Side-chain recognition between a minibinder and an SDR family oxidoreductase

The target, an SDR family NAD(P)-dependent oxidoreductase from Eubacteriales, possibly a single domain of it: MFPPVHLNEKKLRSKLQEKTILITGASFGIGEKLTYLLADMKIHLILVARTEEKLLTMKREIEKKVAKVSVFQADLRNSEEIKELLKR

The starting binder, 84 residues long: DEDEKEAAEELYKLRKKLGYEKAEEKYKKKGLSPEELKRYLEMAEKFFRANYEMMLAMAEGPSELSEEQLELFAEGDDAAEQLN

The site on the target is largely hydrophobic. Its strands present Ile21, Leu22 and Thr24, with helical residues such as Ile30, Leu34, Ile82 and Leu86 on either side. Lys11, Lys15 and Phe2 lie near the binder's first helix, while Arg50, Asp75 and Arg77 form a charged patch opposite the third. All structures and outcomes here are computed predictions, untested by experiment.

Each mutant is made from the current lead, the best design so far, and compared with it. The starting binder is the first lead.

Mutant 1. The binder's Met58 to Ile and Asn84 to Met together score far below the starting design. Met58 rests against target Leu22, while Asn84 touches target Phe28 and hydrogen-bonds to the backbone of Gly29. Isoleucine is shorter and more rigid than methionine, and a methionine side chain is a poor substitute for a hydrogen-bonding amide. Either swap could matter, but the mutant yields no reliable bound structure to inspect.

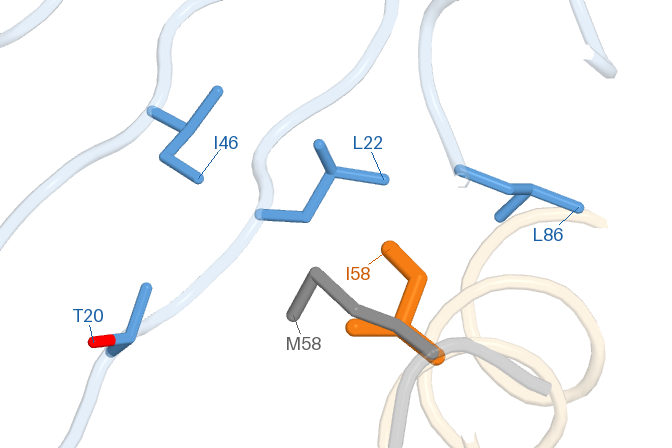
Binder Met58 to Ile near target Thr20, Leu22, Ile46 and Leu86, with the old side chain gray, the new one orange and target residues blue. The close-ups each come from a single predicted structure, whose polar contacts are dashed; the discussion ignores those that don't recur across predictions.

Mutant 2. With Phe73 to Leu in the binder's third helix, predicted binding is weaker. The phenyl ring lies against target Ile82, whereas the leucine version cannot be placed on the target with confidence. Since both residues are hydrophobic, the ring's size or shape probably matters.

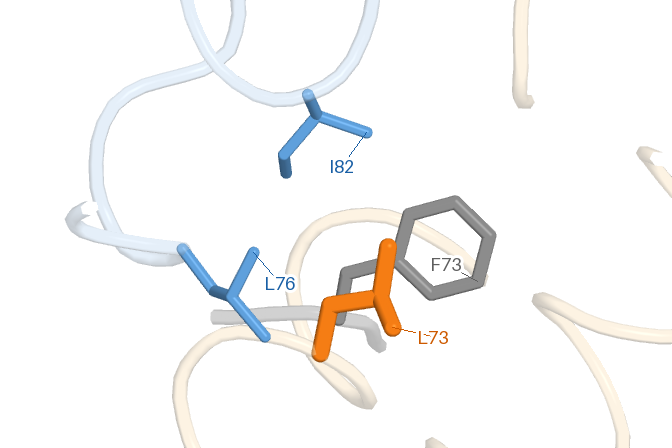
Binder Phe73 to Leu, with target Leu76 and Ile82.

Mutant 3. Gly19 to Val, in the binder's first helix, comes out behind in the prediction. Glycine only grazes target Ile30, and valine makes full contact with it. However, binder Glu10 and Leu11 lose touch with target Leu12 and Leu16, and binder Asp77 loses its hydrogen bond to the backbone of target Leu76. The added bulk may shift how the binder sits, offsetting the local gain.

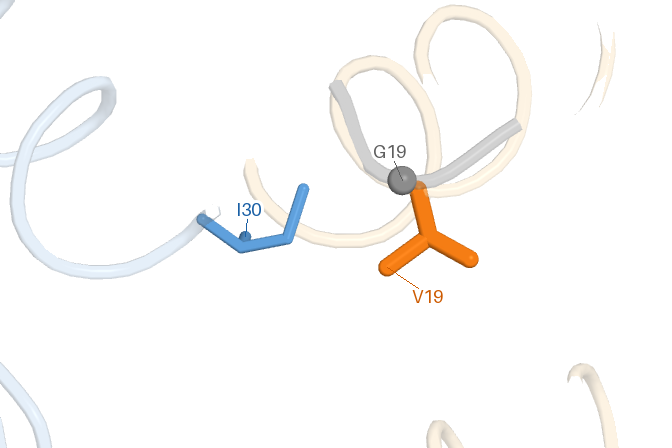
Binder Gly19 to Val beside target Ile30.

Mutant 4. For binder Asp77 to Asn, the predicted effect is negative. Aspartate forms a salt bridge with target Arg50 and a hydrogen bond to the backbone of Leu76, although it also sits near the like-charged target Asp75. Asparagine keeps only the packing against Leu76, and neighboring binder Asp78 loses its own bridge to Arg50. An acid here appears to be worth some repulsion from Asp75.

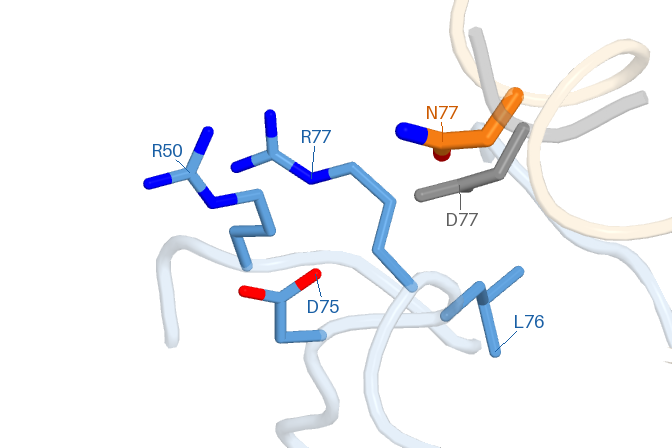
Binder Asp77 to Asn among target Arg50, Asp75, Leu76 and Arg77.

Mutant 5. With Arg15 to Met in the binder's first helix, predicted binding is stronger. Arginine lies against target Leu34 and hydrogen-bonds to the backbone of target Leu22. Methionine keeps the Leu34 contact, and binder Asn51 takes over the bond to Leu22. The likely benefit is that the target backbone keeps a partner without a charge having to sit in hydrophobic surroundings. This mutant becomes the current lead.

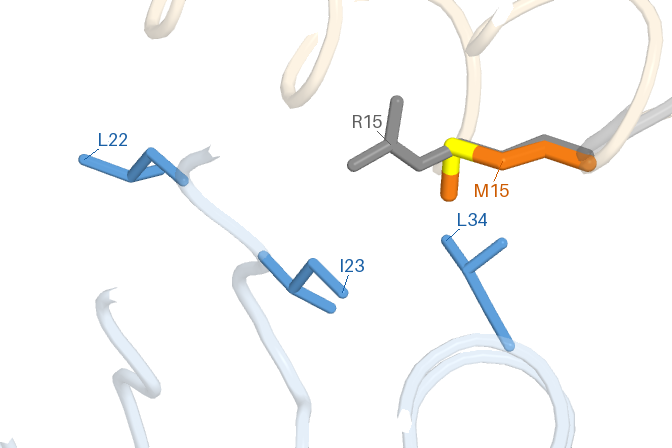
Binder Arg15 to Met, with target Leu22, Ile23 and Leu34.

Mutant 6. Ala80 to Asn and Glu81 to Arg, both in the binder's third helix, leave predicted binding essentially unchanged. Asn80 reaches target Phe28, which alanine only brushes. Arg81 trades a salt bridge with target Arg50 for like-charge proximity to target Arg50 and Arg77, and binder Asp77 and Asp78 also lose their bridges to Arg50. Either the new packing compensates or these bridges contribute little. Neither swap is kept.

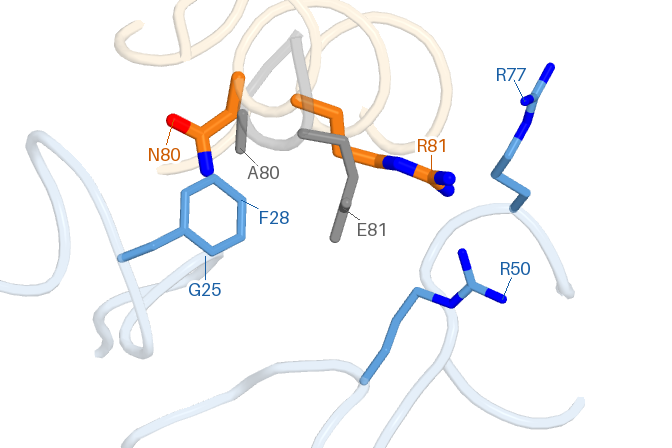
Binder Glu81 to Arg and Ala80 to Asn, with target Gly25, Phe28, Arg50 and Arg77.

Mutant 7. The binder's Glu4 to Arg and Met15 to Arg score below the current lead. Glu4 has only a glancing contact with target Lys19, and Arg4 has no lasting contact at all. Arg15 reclaims the backbone of target Leu22, and binder Asn51 loses its bond there. This mirrors mutant 5 and fits a preference for methionine, though the swap at position 4 may contribute.

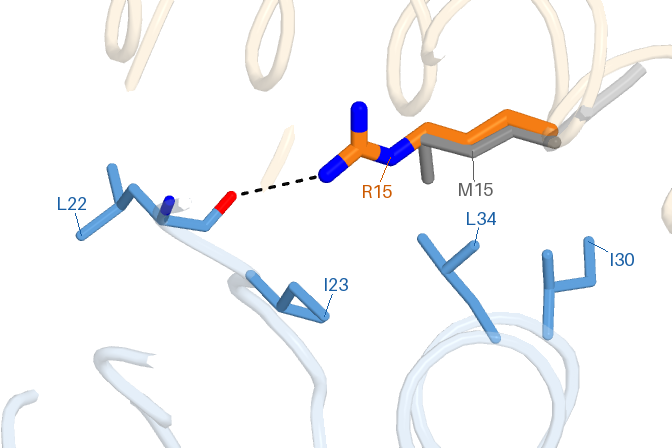
Binder Met15 to Arg, with target Leu22, Ile23, Ile30 and Leu34.

Mutant 8. When binder Met15 to Gln is paired with Leu65 to Asn, predicted binding is reduced. Glutamine still meets target Leu34, but brings a polar amide to a hydrocarbon surface. In the loop before the binder's third helix, Leu65 leans on target Leu86, which asparagine scarcely reaches. Both swaps remove hydrophobic character, and their effects cannot be separated.

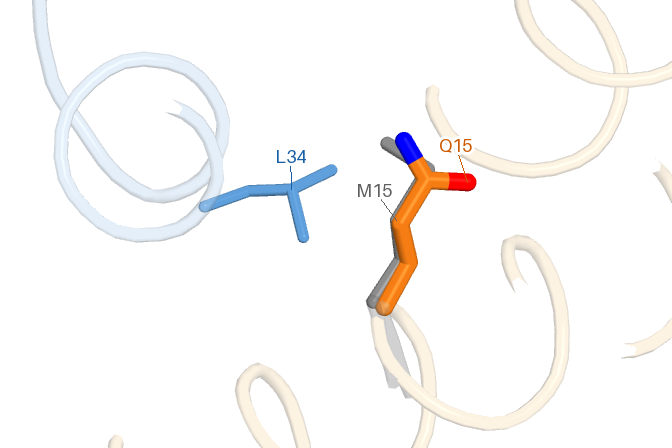
Binder Met15 to Gln beside target Leu34.

Mutant 9. Binder Leu18 to Ile with Asp77 to Glu comes out ahead in the prediction. Ile18 retains leucine's contacts with target Lys33, Leu34 and Leu37 and adds Ile30, while binder Lys22 settles against target Gly29 and Ile30. Glu77 gives up aspartate's salt bridge to target Arg50, but its longer chain lies along target Arg50 and Arg77 as well as Leu76. Broader packing is a plausible explanation, although neither swap can claim the gain alone. Both are carried into the new lead.

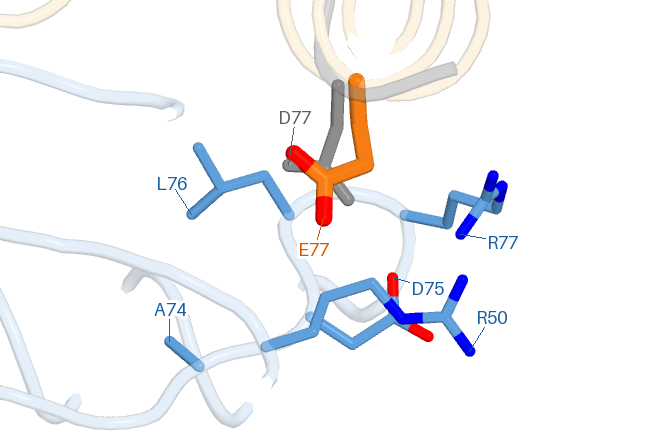
Binder Asp77 to Glu among target Arg50, Ala74, Asp75, Leu76 and Arg77.

Mutant 10. The predicted effect of binder Glu6 to Arg and Ala7 to Gly is negative. Glu6 pairs with target Lys15, while arginine finds no stable partner. Binder Glu10 forms a salt bridge with Lys15 instead, but loses its bridge to target Lys11. Position 7 only skims the target in either form, though glycine tends to loosen a helix. Poorer charge matching and a less stable helix are both possible causes.

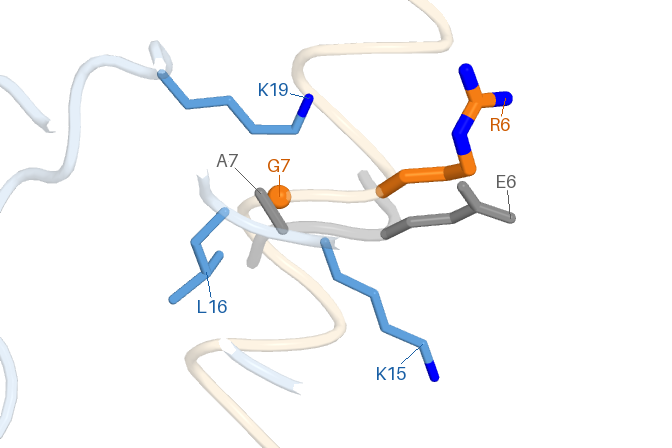
Binder Ala7 to Gly and Glu6 to Arg, with target Lys15, Leu16 and Lys19.

Mutant 11. Glu24 to Arg, in the binder's first helix, scores about level with the current lead. Both side chains rest on target Phe2. Each has a stretch of methylene groups that can lie against a ring, which may be why the sign of the charge matters little. Glu24 stays.

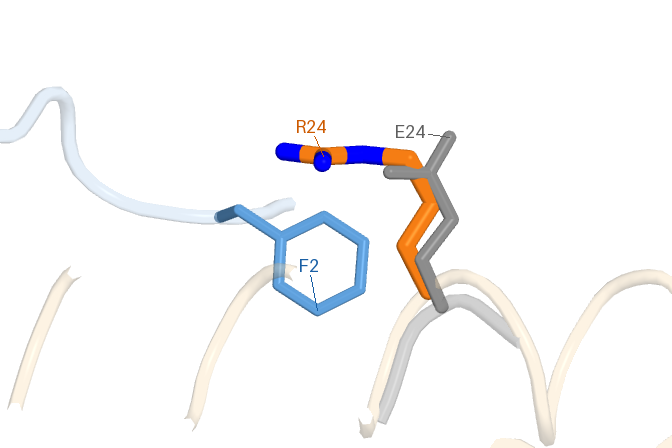
Binder Glu24 to Arg beside target Phe2.

Mutant 12. With binder Met15 to Leu and Leu65 to Ser, predicted binding is much weaker. Leucine maintains the contact with target Leu34. Serine, however, loses target Ile82 and hardly reaches Leu86, both of which Leu65 touches. As in mutant 8, a polar residue at 65 accompanies a setback, suggesting that this loop needs its hydrophobic anchor. Position 15 changes in both mutants, so a poor fit there cannot be excluded.

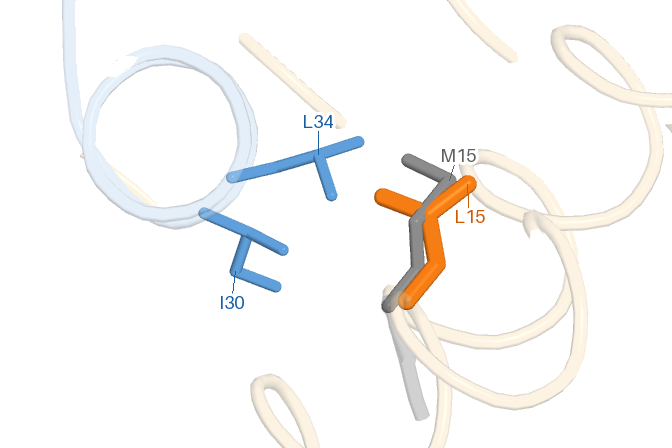
Binder Met15 to Leu, with target Ile30 and Leu34.

Mutant 13. The binder's Glu24 to Asp and Glu77 to Arg fall far behind in the prediction. Asp24 still touches target Phe2. The arginine keeps glutamate's packing and gains a salt bridge with target Asp75, but puts positive charge beside target Arg50 and Arg77. That repulsion is the likelier cause and agrees with mutant 4, although the shorter side chain at 24 is not tested alone.

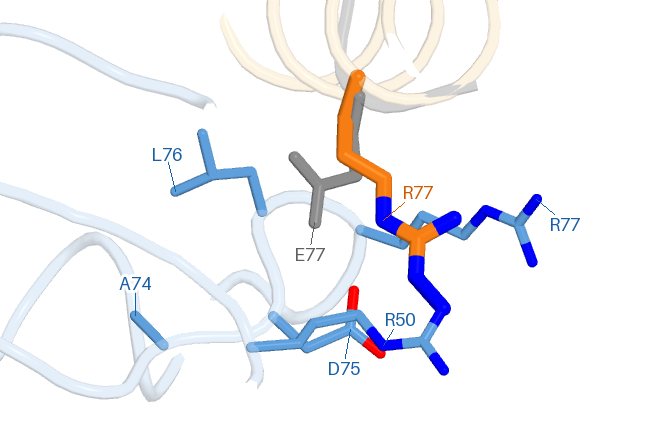
Binder Glu77 to Arg among target Arg50, Ala74, Asp75, Leu76 and Arg77.

Mutant 14. After Ser63 to Thr, in a binder loop, predicted binding is about the same. Neither residue makes sustained contact with the target, so the extra methyl group has little to act on. The current lead keeps Ser63.

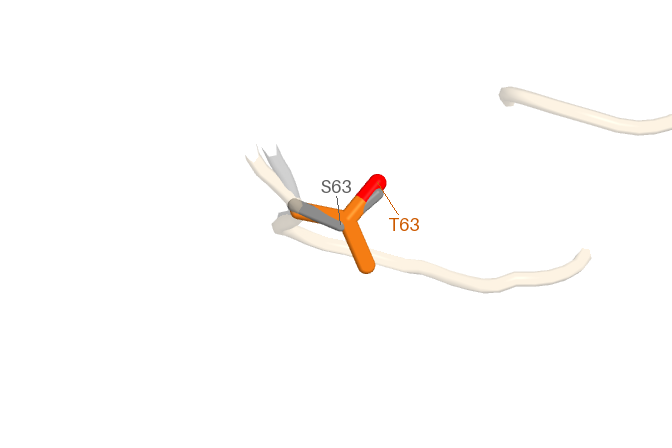
Binder Ser63 to Thr, with no target residue near enough to be drawn.

Mutant 15. With Phe47 to Tyr in the binder's second helix, predicted binding is improved. Phenylalanine lies against target Thr24, Gly25 and Ile30. Tyrosine gives up Gly25, keeps the others and adds a hydrogen bond to the backbone of Thr24, while binder Met58 gains contact with target Ile46. The hydroxyl probably helps by satisfying a backbone group while the ring stays packed. The swap is carried forward.

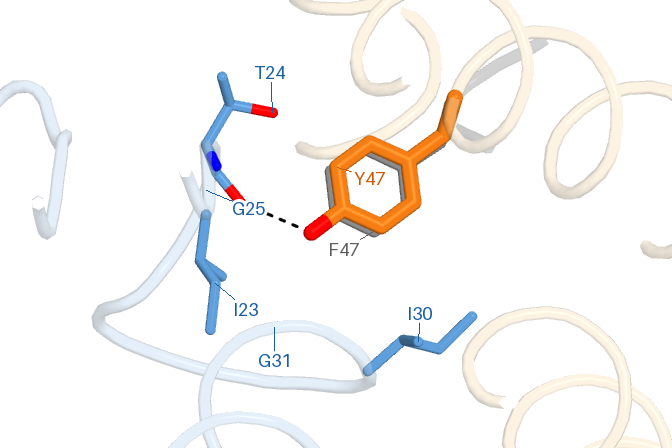
Binder Phe47 to Tyr, with target Ile23, Thr24, Gly25, Ile30 and Gly31.

Mutant 16. Binder Asp3 to Glu with Lys22 to Met scores below the current lead. Glu3 reaches target Lys19 more fully than aspartate does, and Met22 adds target Lys33 to lysine's contacts with Gly29 and Ile30. Elsewhere, binder Glu10 loses its packing on target Lys11 and Leu12, and binder Leu14 exchanges target Leu38 for Leu37. The first helix may have shifted, but the contacts do not clearly explain the result.

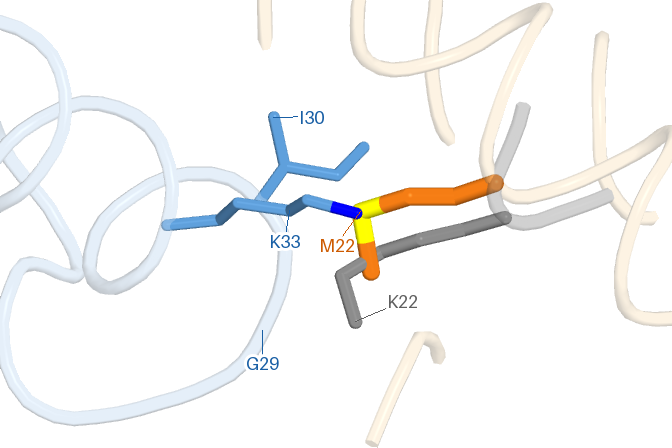
Binder Lys22 to Met, with target Gly29, Ile30 and Lys33.

The best design overall is mutant 15, which scores far above the start and has a confidently predicted interface. It carries Arg15 to Met, Leu18 to Ile, Phe47 to Tyr and Asp77 to Glu.

Its sequence: DEDEKEAAEELYKLMKKIGYEKAEEKYKKKGLSPEELKRYLEMAEKYFRANYEMMLAMAEGPSELSEEQLELFAEGEDAAEQLN

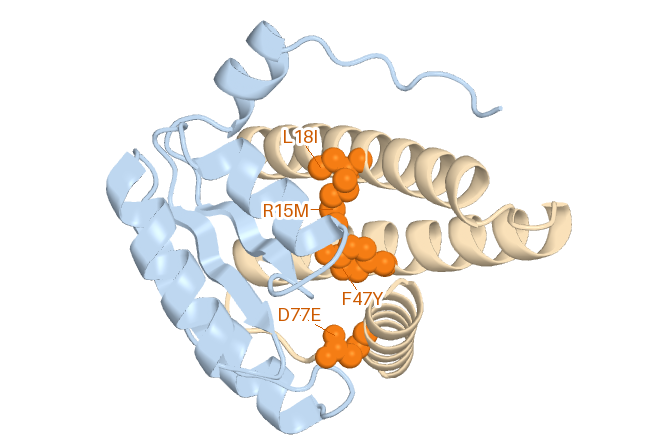
The final complex, with the target pale blue, the binder pale orange and side chains that differ from the start as orange spheres.

The predictions favor a broad hydrophobic face on the binder. Its Leu11, Leu14, Met15 and Ile18 gather around target Leu34, with uncharged methionine preferred to arginine at 15. Binder Met54, Met55 and Met58 cover target Leu22, and Tyr20, Leu37 and Leu41 meet target Phe2, though most of these binder positions go untested. Opposite target Ile82 and Leu86, the predictions favor an aromatic ring at 73 and probably a hydrophobic side chain at 65.

Polar groups in the favored design have specific partners. Binder Tyr47 and Asn51 hydrogen-bond to the backbone of the target's strand, Glu6 and Glu10 pair with its lysines, and an acid at 77, best seen as glutamate alongside Ile18, lies against its arginines. Binder position 24 tolerates either glutamate or arginine, and 63 either serine or threonine.

The predictions disfavor arginine at binder position 15, loss of the acid at 77, leucine at 73 and valine at 19. Paired swaps also counsel caution with polar residues at 65, arginine at 6 and changes to Met58 or Asn84. An added contact is not enough in itself, since several mutants gain one at the swapped position and still come out behind in the prediction.